User: The target is a DUF1819 family protein from Chloroflexota.

Target sequence: MDKGIGFNRNITLSWLDAAAAFCAETEDPAEIRARLEPVVSHDLDGVEAQRKTIDILINIWLKSGDVAPDLRAEAVAWFQATPVTGDRLWLHYGLTLLYYPFFRDCTVAMGQFSRYENTITTKMVKQRLVAERGHLGSLDRAVERVIASLRNWGILTESDQRYAYAPKRQTFSASSADLEAWLLACALHAHPAEELPFADLLHLPELFPFRFALAVDHLRAHPWFVVQRQGAGWDMVRLVSRDTL

Starting minibinder sequence: MSRDDDDDDDDDDSKKPRRLLRLQRKAALKFFERLYERLKKKGFSDDEIEDILEKYAAYLIRRFGHNPALKKAMAKIIKKILKKYLKKLKKDD

Here is the predicted structure of the unmutated complex.
Amino acid sequence: MDKGIGFNRNITLSWLDAAAAFCAETEDPAEIRARLEPVVSHDLDGVEAQRKTIDILINIWLKSGDVAPDLRAEAVAWFQATPVTGDRLWLHYGLTLLYYPFFRDCTVAMGQFSRYENTITTKMVKQRLVAERGHLGSLDRAVERVIASLRNWGILTESDQRYAYAPKRQTFSASSADLEAWLLACALHAHPAEELPFADLLHLPELFPFRFALAVDHLRAHPWFVVQRQGAGWDMVRLVSRDTL
Amino acid sequence: MSRDDDDDDDDDDSKKPRRLLRLQRKAALKFFERLYERLKKKGFSDDEIEDILEKYAAYLIRRFGHNPALKKAMAKIIKKILKKYLKKLKKDD
């Protein structure tokens, strides 16, 4: 089992904003944890629940640097620099994709369903993941935590039907094509293929909440990407180096 | 004493932007030094390093997009730093 199963708490944007802010001030894990304790305990009872929550916040905003150090460092810089609150969702989402493969698996399933369905249920997502993995175990609870978190983030909204949620598709815009490129780099870093056609990268199911307007020439000029024409006019996109990003 | 030049902060309209520029210039210099060393250690070709350095220079200038005055000043500084490392790349080969 990989680290993706550890997404075992409902995570709120307010907690993620706090974690991002503290990570912009220090990289000392003990100091970040100490600053997060009163924020999380204000909203959540239970010492063990608080600890697990803080672990996830630290994984996303600090330990994502163990997976993709340059992408994490850039997320911190964007969080400090952007005057646009909506950019923050892009940052939280991208770092979560990097650190939690199970979060990615859930959002891939949701993105695929959202192409053909007006609502998504917890059952639909669980059934897809069981079909792919062959068992439920702790996956059952983890799917519930991802869905509850995405409801808090505004990516899944309430529907007229109980236990069914309406996905926001191509709804969230970035203030800059460079932030769009940053999220594409996160998605490509987390993706099993080393390269993808540009059109496929833009339409990855796990990116369903986000609206992309950048052109392939932006990636061609971007320091993290290599864009190469192949065959019948395909623009293939890969990262310069996964090990350093 | 050598800090007397720094303590002569009587030029009010230039003091705060100059201090910010000095900090940002130092950060940009450190960034390019680390990037250059990393790319050489990773075995990128000179053509690849040149391309990456040029793309990073343009990218870092865009990062200041929310502060046009700072962006203009940093563009000059970053282009100078880029030129330094492109020259070094040519000499090291």
């Amino acid at each position: 089992m990989d680290k993706g199963i550890g997404f075992n708490r409902n995570i709120t944007l307010s907690w993620l904003d706090a974690a991002a802010a503290f990570c912009a001030e220090t990289e000392d894990p003990a100091e970040i944890r100490a600053r997060l304790e009163p924020v999380v305990s204000h909203d959540l009872d239970g010492v063990e629940a608080q600890r697990k929550t803080i672990d996830i916040l630290i994984n996303i905003w600090l330990k994502s640097g163990d997976v993709a150090p340059d992408l994490r460092a850039e997320a911190v810089a964007w969080f400090q620099a952007t005057p646009v609150t909506g950019d923050r969702l892009w940052l939280h989402y991208g770092l979560t994709l990097l650190y939690y493969p199970f979060f990615r698996d859930c959002t891939v399933a949701m993105g695929q369903f959202s192409r053909y369905e007006n609502t998504i249920t917890t059952k639909m997502v669980k059934q897809r993941l069981v079909a792919e993995r062959g068992h439920l175990g702790s996956l059952d609870r983890a799917v519930e935590r991802v869905i509850a978190s995405l409801r808090n983030w505004g990516i899944l909204t309430e529907s007229d039907q109980r236990y069914a949620y309406a996905p926001k598709r191509q709804t969230f815009s970035a203030s800059s094509a460079d932030l769009e490129a940053w999220l594409l780099a996160c998605a490509l870093h987390a993706h099993p293929a080393e390269e993808l056609p540009f059109a496929d990268l833009l339409h990855l199911p796990e990116l369903f909440p986000f609206r992309f307007a950048l052109a392939v020439d932006h990636l061609r000029a971007h320091p993290w990407f290599v864009v190469q024409r192949q065959g019948a006019g395909w623009d293939m996109v890969r990262l310069v180096s996964r090990d350093t990003l | 004493m050598s800090r007397d030049d720094d303590d002569d902060d009587d030029d009010d309209d230039s003091k705060k932007p100059r201090r910010l520029l000095r900090l940002q210039r130092k950060a940009a210099l450190k960034f390019f030094e680390r990037l250059y060393e990393r790319l050489k250690k990773k075995g990128f070709s000179d053509d690849e390093i040149e391309d990456i350095l040029e793309k990073y220079a343009a990218y870092l200038i865009r990062r200041f997009g929310h502060n046009p005055a700072l962006k203009k000043a940093m563009a000059k500084i970053i282009k100078k730093i880029l030129k330094k490392y492109l020259k070094k790349l040519k000499k090291d080969d």

Model: The structures and binding effects that follow, however plausible, are computed rather than measured.

User: After the binder changes D5E+L35F+R63M, does it attach better than before?

Model: No, it is predicted to attach less well, so the start remains the running best. Binder Arg63 forms a salt bridge with target Glu74, which Met63 trades for packing against target Trp78. The binder's Glu5 makes no steady contact and its Phe35 only grazes the target. The pose shifts too, so the lost bridge is just one possible cause.

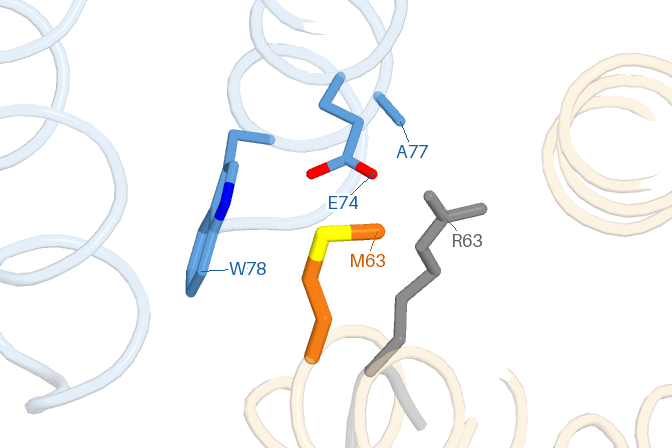
R63M beside target Glu74, Ala77 and Trp78, with the old side chain gray, the new one orange and target residues blue. The close-ups each come from a single predicted structure, whose polar contacts are dashed; a bond that most other predictions lack is treated as absent in the text.

User: What is the verdict on D9I+R63M: a help, a hindrance or neither?

Model: A predicted hindrance. Binder position 9 has no steady contact either way. Met63 lies against target Ala77 and Trp78, but target Glu74 loses both its salt bridge and its hydrogen bond from binder Tyr59. Leaving that carboxylate unpartnered may cost more than the packing returns.

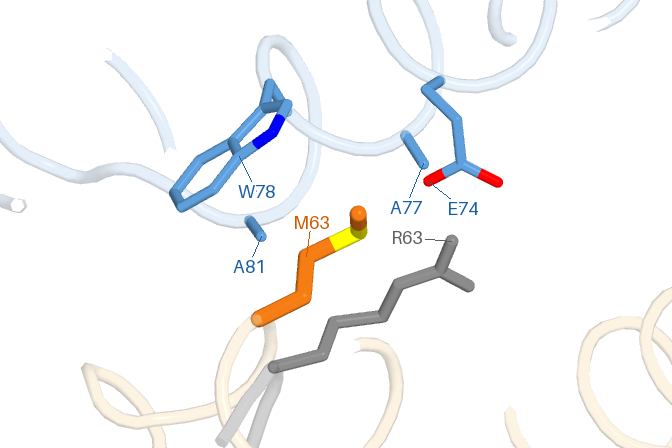
R63M beside target Glu74, Ala77, Trp78 and Ala81.

User: What does D12G+I61E+H66Q do to affinity?

Model: It sharply lowers predicted affinity. Binder His66 rests on target Pro83, which Gln66 only brushes, and the shifted binder loses contacts with target Ala221, Val240 and Thr244. Neither of the other positions steadily touches the target, though a charge replacing Ile61 could disturb the binder's own packing.

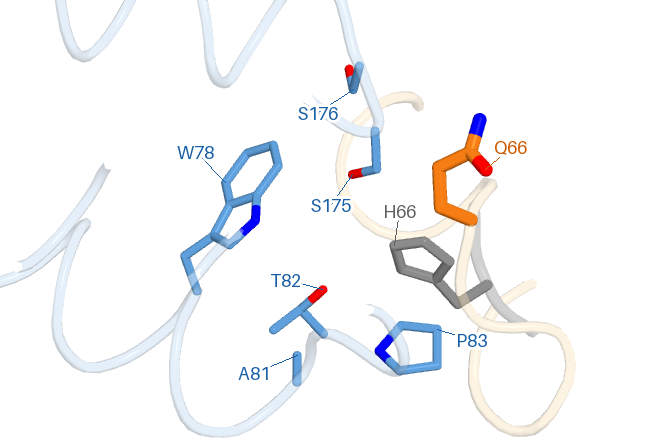
H66Q near target Pro83, Ser175 and Ser176.

User: Is I52L+Y56K+R63M likely to hurt the interaction?

Model: No, it is predicted to help, and this design becomes the running best. Binder Tyr56 hydrogen-bonds to target Trp224; Lys56 instead forms a salt bridge with target Glu74, while still touching Pro223. That plausibly replaces the charge of binder Arg63, freeing Met63 to cover target Ala77, Trp78 and Ala81. Binder Leu52 also sits closer against target Val240 and the pose shifts, so no single change earns the credit.

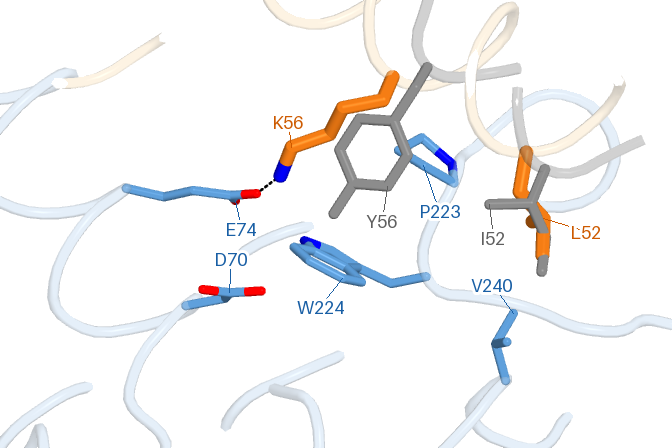
Y56K and I52L with target Glu74, Pro223, Trp224 and Val240.

User: Would L20R+R34T+K56L, added to that design, help or hurt?

Model: Hurt badly, in the prediction, with no reliable pose emerging. In the running best, binder Leu20 touches target Gln80 and binder Arg34 skims target Asp70. Leucine at 56 cannot keep the salt bridge to target Glu74, which is a plausible culprit.

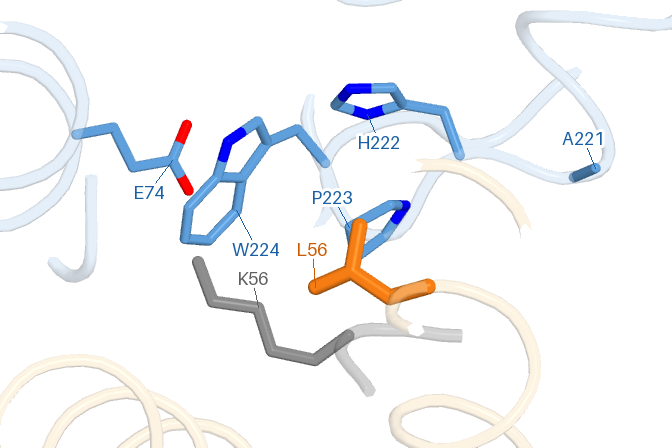
K56L laid onto the earlier design's pose, near target Glu74 and Pro223.

User: After Q24L+K30Q+F64Y, does the binder attach better?

Model: No, its modelled attachment is far weaker. Binder Gln24 hydrogen-bonds to target Gln80 and the Ala77 backbone, whereas leucine only leans on Gln80. Binder Gln30 gives up lysine's salt bridge to target Glu27, while Tyr64 keeps phenylalanine's contact with target Ala81. The lost polar pairings may account for the drop.

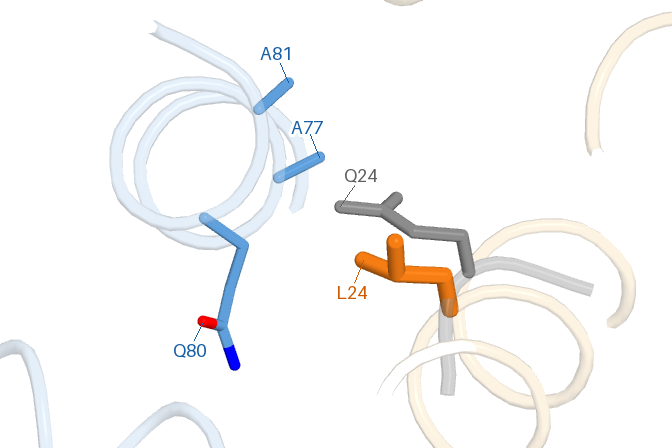
Q24L beside target Ala77, Gln80 and Ala81.

User: What is the verdict on L20Y+R34H?

Model: A large predicted hindrance. A bulkier ring replaces binder Leu20 at target Gln80, and a shorter, mostly neutral histidine replaces binder Arg34 near target Asp70. The binder's placement becomes uncertain, and those modest old contacts do not explain so large a loss.

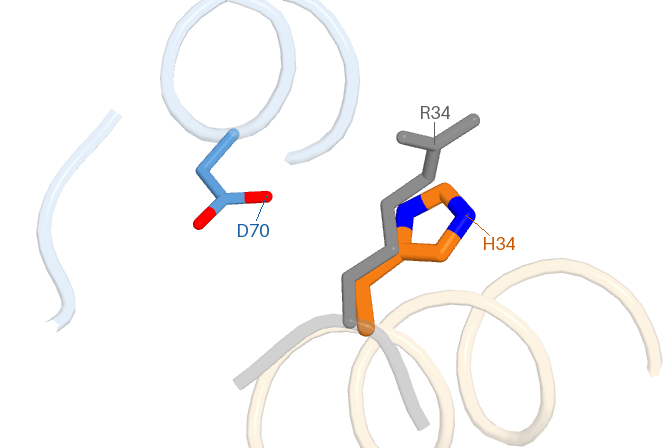
R34H near target Asp70.

User: What does F44Y+H66E do to affinity?

Model: It greatly lowers computed affinity and leaves the pose unresolved. Binder Phe44 meets target Val240, a nonpolar contact that an added hydroxyl may not suit. Binder His66 touches target Pro83 and hydrogen-bonds to Ser175; glutamate removes its ring and could bring negative charge near target Asp87.

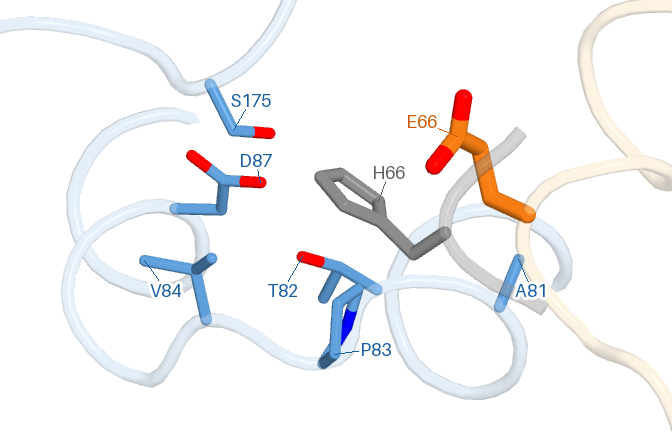
H66E near target Pro83, Asp87 and Ser175.

User: Is R19A+R34I+K55R likely to hurt?

Model: Yes, it is expected to hurt severely, and no dependable pose remains. Binder Lys55 lies along target Ala221 and Pro223 and hydrogen-bonds to the Arg220 backbone. Arginine keeps the charge, but its broader tip may fit poorly. The binder also loses two arginines that lightly touch target Glu25 and Asp70.

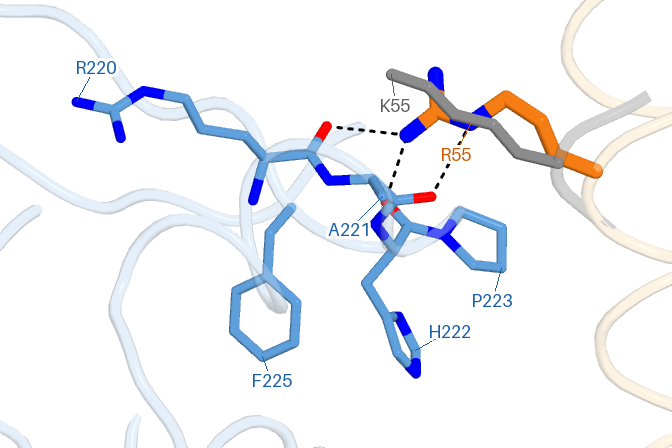
K55R beside target Arg220, Ala221 and Pro223.

User: Would R19Q+L39M+R62W help or hurt?

Model: Hurt, by a wide predicted margin. Binder Arg62 pairs with target Asp178, a salt bridge that bulky, neutral tryptophan cannot make. Binder Arg19 and Leu39 have only glancing contacts, so position 62 is the natural suspect, though there is no trustworthy pose to check.

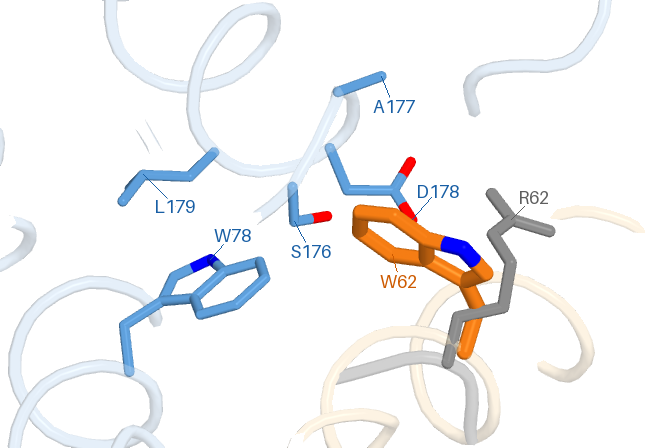
R62W laid onto the earlier design's pose, near target Trp78 and Asp178.

User: Does the binder attach better after R19H+K55F?

Model: No, it is predicted to attach far less well, without a clear placement. Phenylalanine lacks the amine through which binder Lys55 bonds to the backbone of target Arg220. That seems more important than binder Arg19's faint contact with target Glu25, but the changes come together.

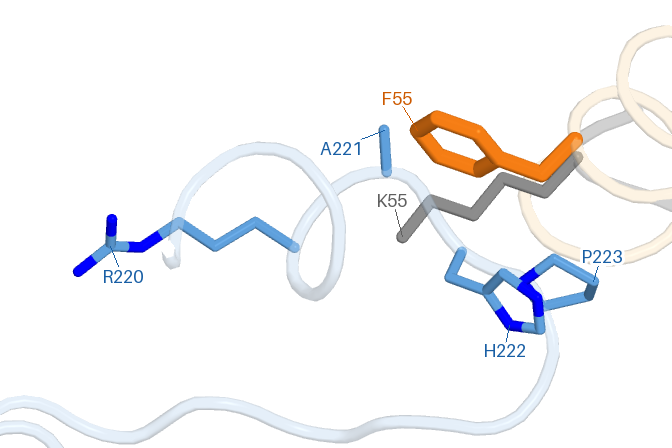
K55F laid onto the earlier design's pose, beside target Arg220 to Pro223.

User: Is L23I+R34K+Y59E a help, a hindrance or neither?

Model: A major hindrance in the prediction, with the pose left in doubt. Binder Tyr59 hydrogen-bonds to target Glu74 and Trp78 and nestles against Asp178, His222 and Pro223. Glutamate would put a negative charge between two target acids, probably repelling them. The other changes are conservative and affect marginal contacts.

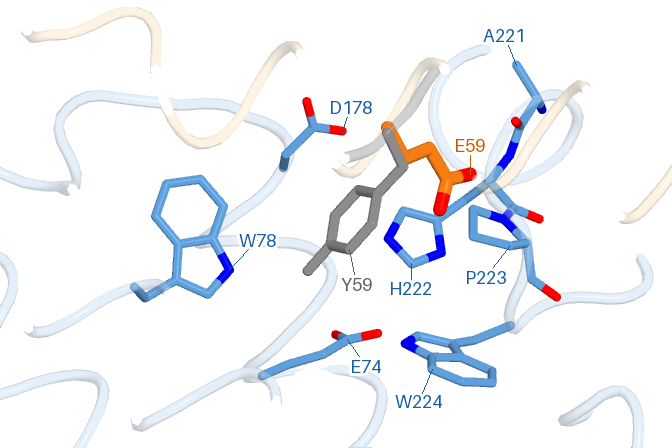
Y59E laid onto the earlier design's pose, among target Glu74, Trp78 and Asp178.

User: What does R38E+K56L do to affinity?

Model: It lowers predicted affinity steeply, and no convincing pose appears. Binder Lys56 again loses its bridge to target Glu74, while binder Arg38, resting on target Thr244, turns acidic near target Asp243. Both changes remove positive charge facing an acidic surface, so either could contribute.

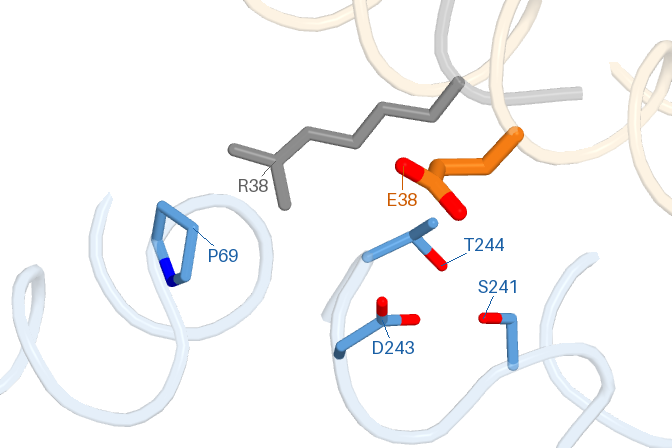
R38E laid onto the earlier design's pose, near target Asp243 and Thr244.

User: Is A27Q+H66L likely to hurt?

Model: No, it is expected to help, and both changes join the running best. Binder Ala27 has no steady contact, but the longer Gln27 reaches target Ala77 and hydrogen-bonds to Gln80. Binder Leu66 swaps histidine's contacts with target Pro83 and Ser175 for Trp78 and Thr82, plausibly extending the nonpolar patch around binder Met63. Together these gains seem to outweigh contacts lost by binder Leu20 and Gln24.

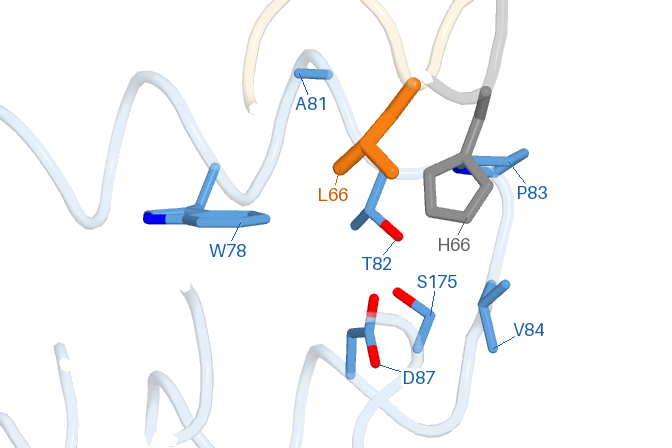
H66L near target Trp78, Thr82, Pro83 and Ser175.

User: Would L23Q+K55V help or hurt that design?

Model: Hurt heavily, by the prediction, leaving the placement unreliable. Short, branched valine can neither reproduce binder Lys55's hydrogen bond to target Arg220 nor easily match its reach along Ala221, His222 and Pro223. Binder Leu23 only skims target Ala24 and Gln80, though its change may also matter.

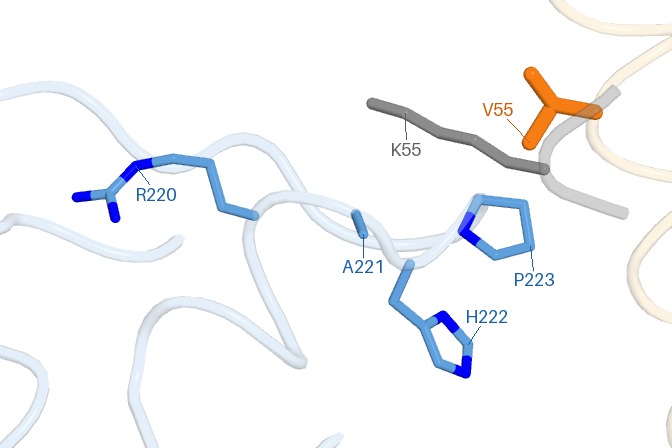
K55V beside target Arg220, Ala221, His222 and Pro223.

User: What is the verdict on R38K+Y59M?

Model: Neither help nor hindrance: predicted binding is about the same, so the running best stays. Binder Met59 keeps contact with target Asp178 and Pro223 but loses tyrosine's hydrogen bonds and other packing. Binder Lys38 still touches target Thr244 and adds a salt bridge to Asp70. The effects may cancel, or both may be small.

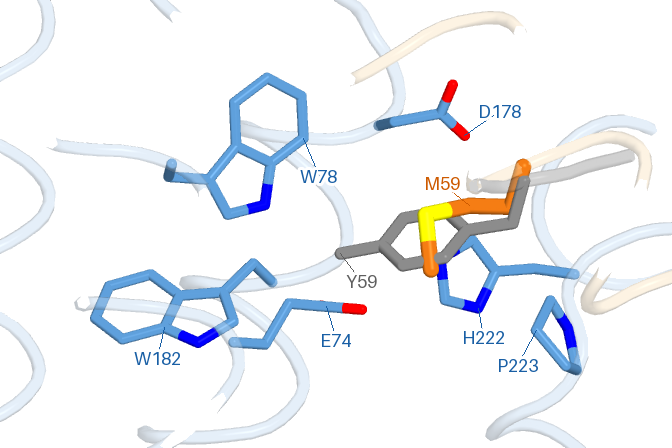
Y59M among target Glu74, Trp78, Asp178 and Pro223.

User: What does K42Y+K55F do to affinity?

Model: It lowers modelled affinity a great deal, with no settled pose. Tyrosine cannot keep binder Lys42's salt bridge to target Asp243, and phenylalanine again removes binder Lys55's bond to the target backbone. Aromatic bulk seems a poor substitute, though the two effects cannot be separated.

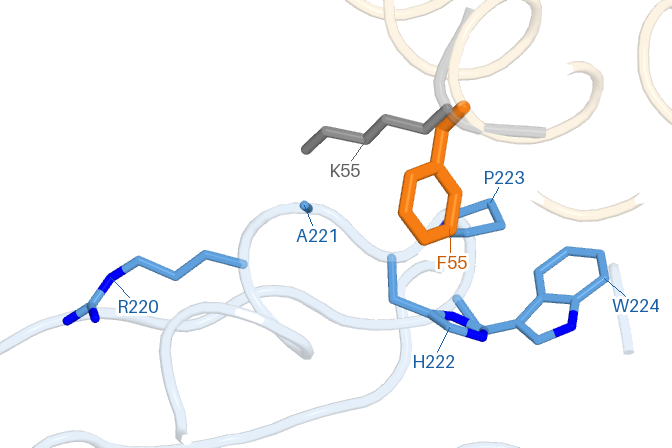
K55F laid onto the earlier design's pose, beside target Arg220 to Trp224.

User: Is F31I+K56Y+A73P likely to hurt?

Model: Yes, the predicted harm is large and the pose is uncertain. Binder Phe31 covers target Ala73, Glu74 and Ala77, which the smaller isoleucine may not manage. Restoring binder Tyr56 removes the bridge to target Glu74, now without binder Arg63 to supply one. Binder Ala73 has no steady target contact, but proline could break its helix.

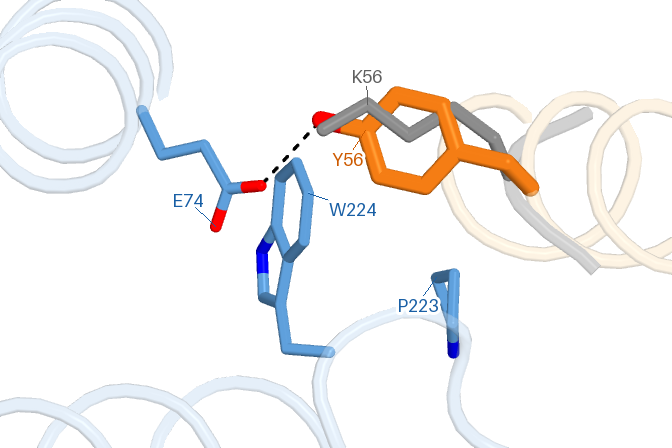
K56Y beside target Glu74, Pro223 and Trp224.

User: Which design is best overall?

Model: The one carrying A27Q+I52L+Y56K+R63M+H66L. It is predicted to bind far better than the start, with a confidently modelled interface.

Final sequence: MSRDDDDDDDDDDSKKPRRLLRLQRKQALKFFERLYERLKKKGFSDDEIEDLLEKKAAYLIRMFGLNPALKKAMAKIIKKILKKYLKKLKKDD

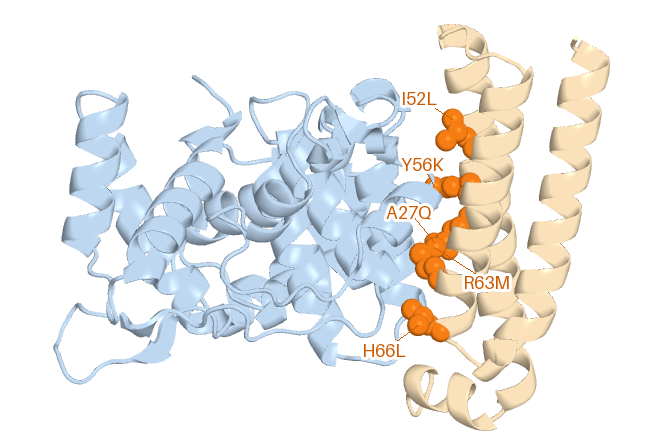
The final complex, with the target pale blue, the binder pale orange and side chains that differ from the start as orange spheres.

User: What does this target want from a binder?

Model: The predictions favor two helices that combine positive charges with nonpolar packing. Binder Arg34, Lys42, Lys56 and Arg62 pair with target Asp70, Asp243, Glu74 and Asp178, respectively. Binder Phe31, Met63, Phe64 and Leu66 cover the target surface around Ala77 and Trp78, while binder Phe44 and Leu52 cover target Val240.

They also favor hydrogen-bonding side chains with reach: binder Gln27 for target Gln80, and binder Lys55 for the backbone of target Arg220. Binder Tyr59 spans the middle of the site, although methionine is tolerated there alongside R38K.

They disfavor leaving target Glu74 without a positive partner: methionine at binder position 63 features in an improvement only together with Lys56 and Leu52. Designs that replace binder Lys55 or Lys56, or put glutamate at binder positions 38, 59, 61 or 66, all have much weaker predicted binding. Each carries several changes, so these position-by-position lessons remain inferences.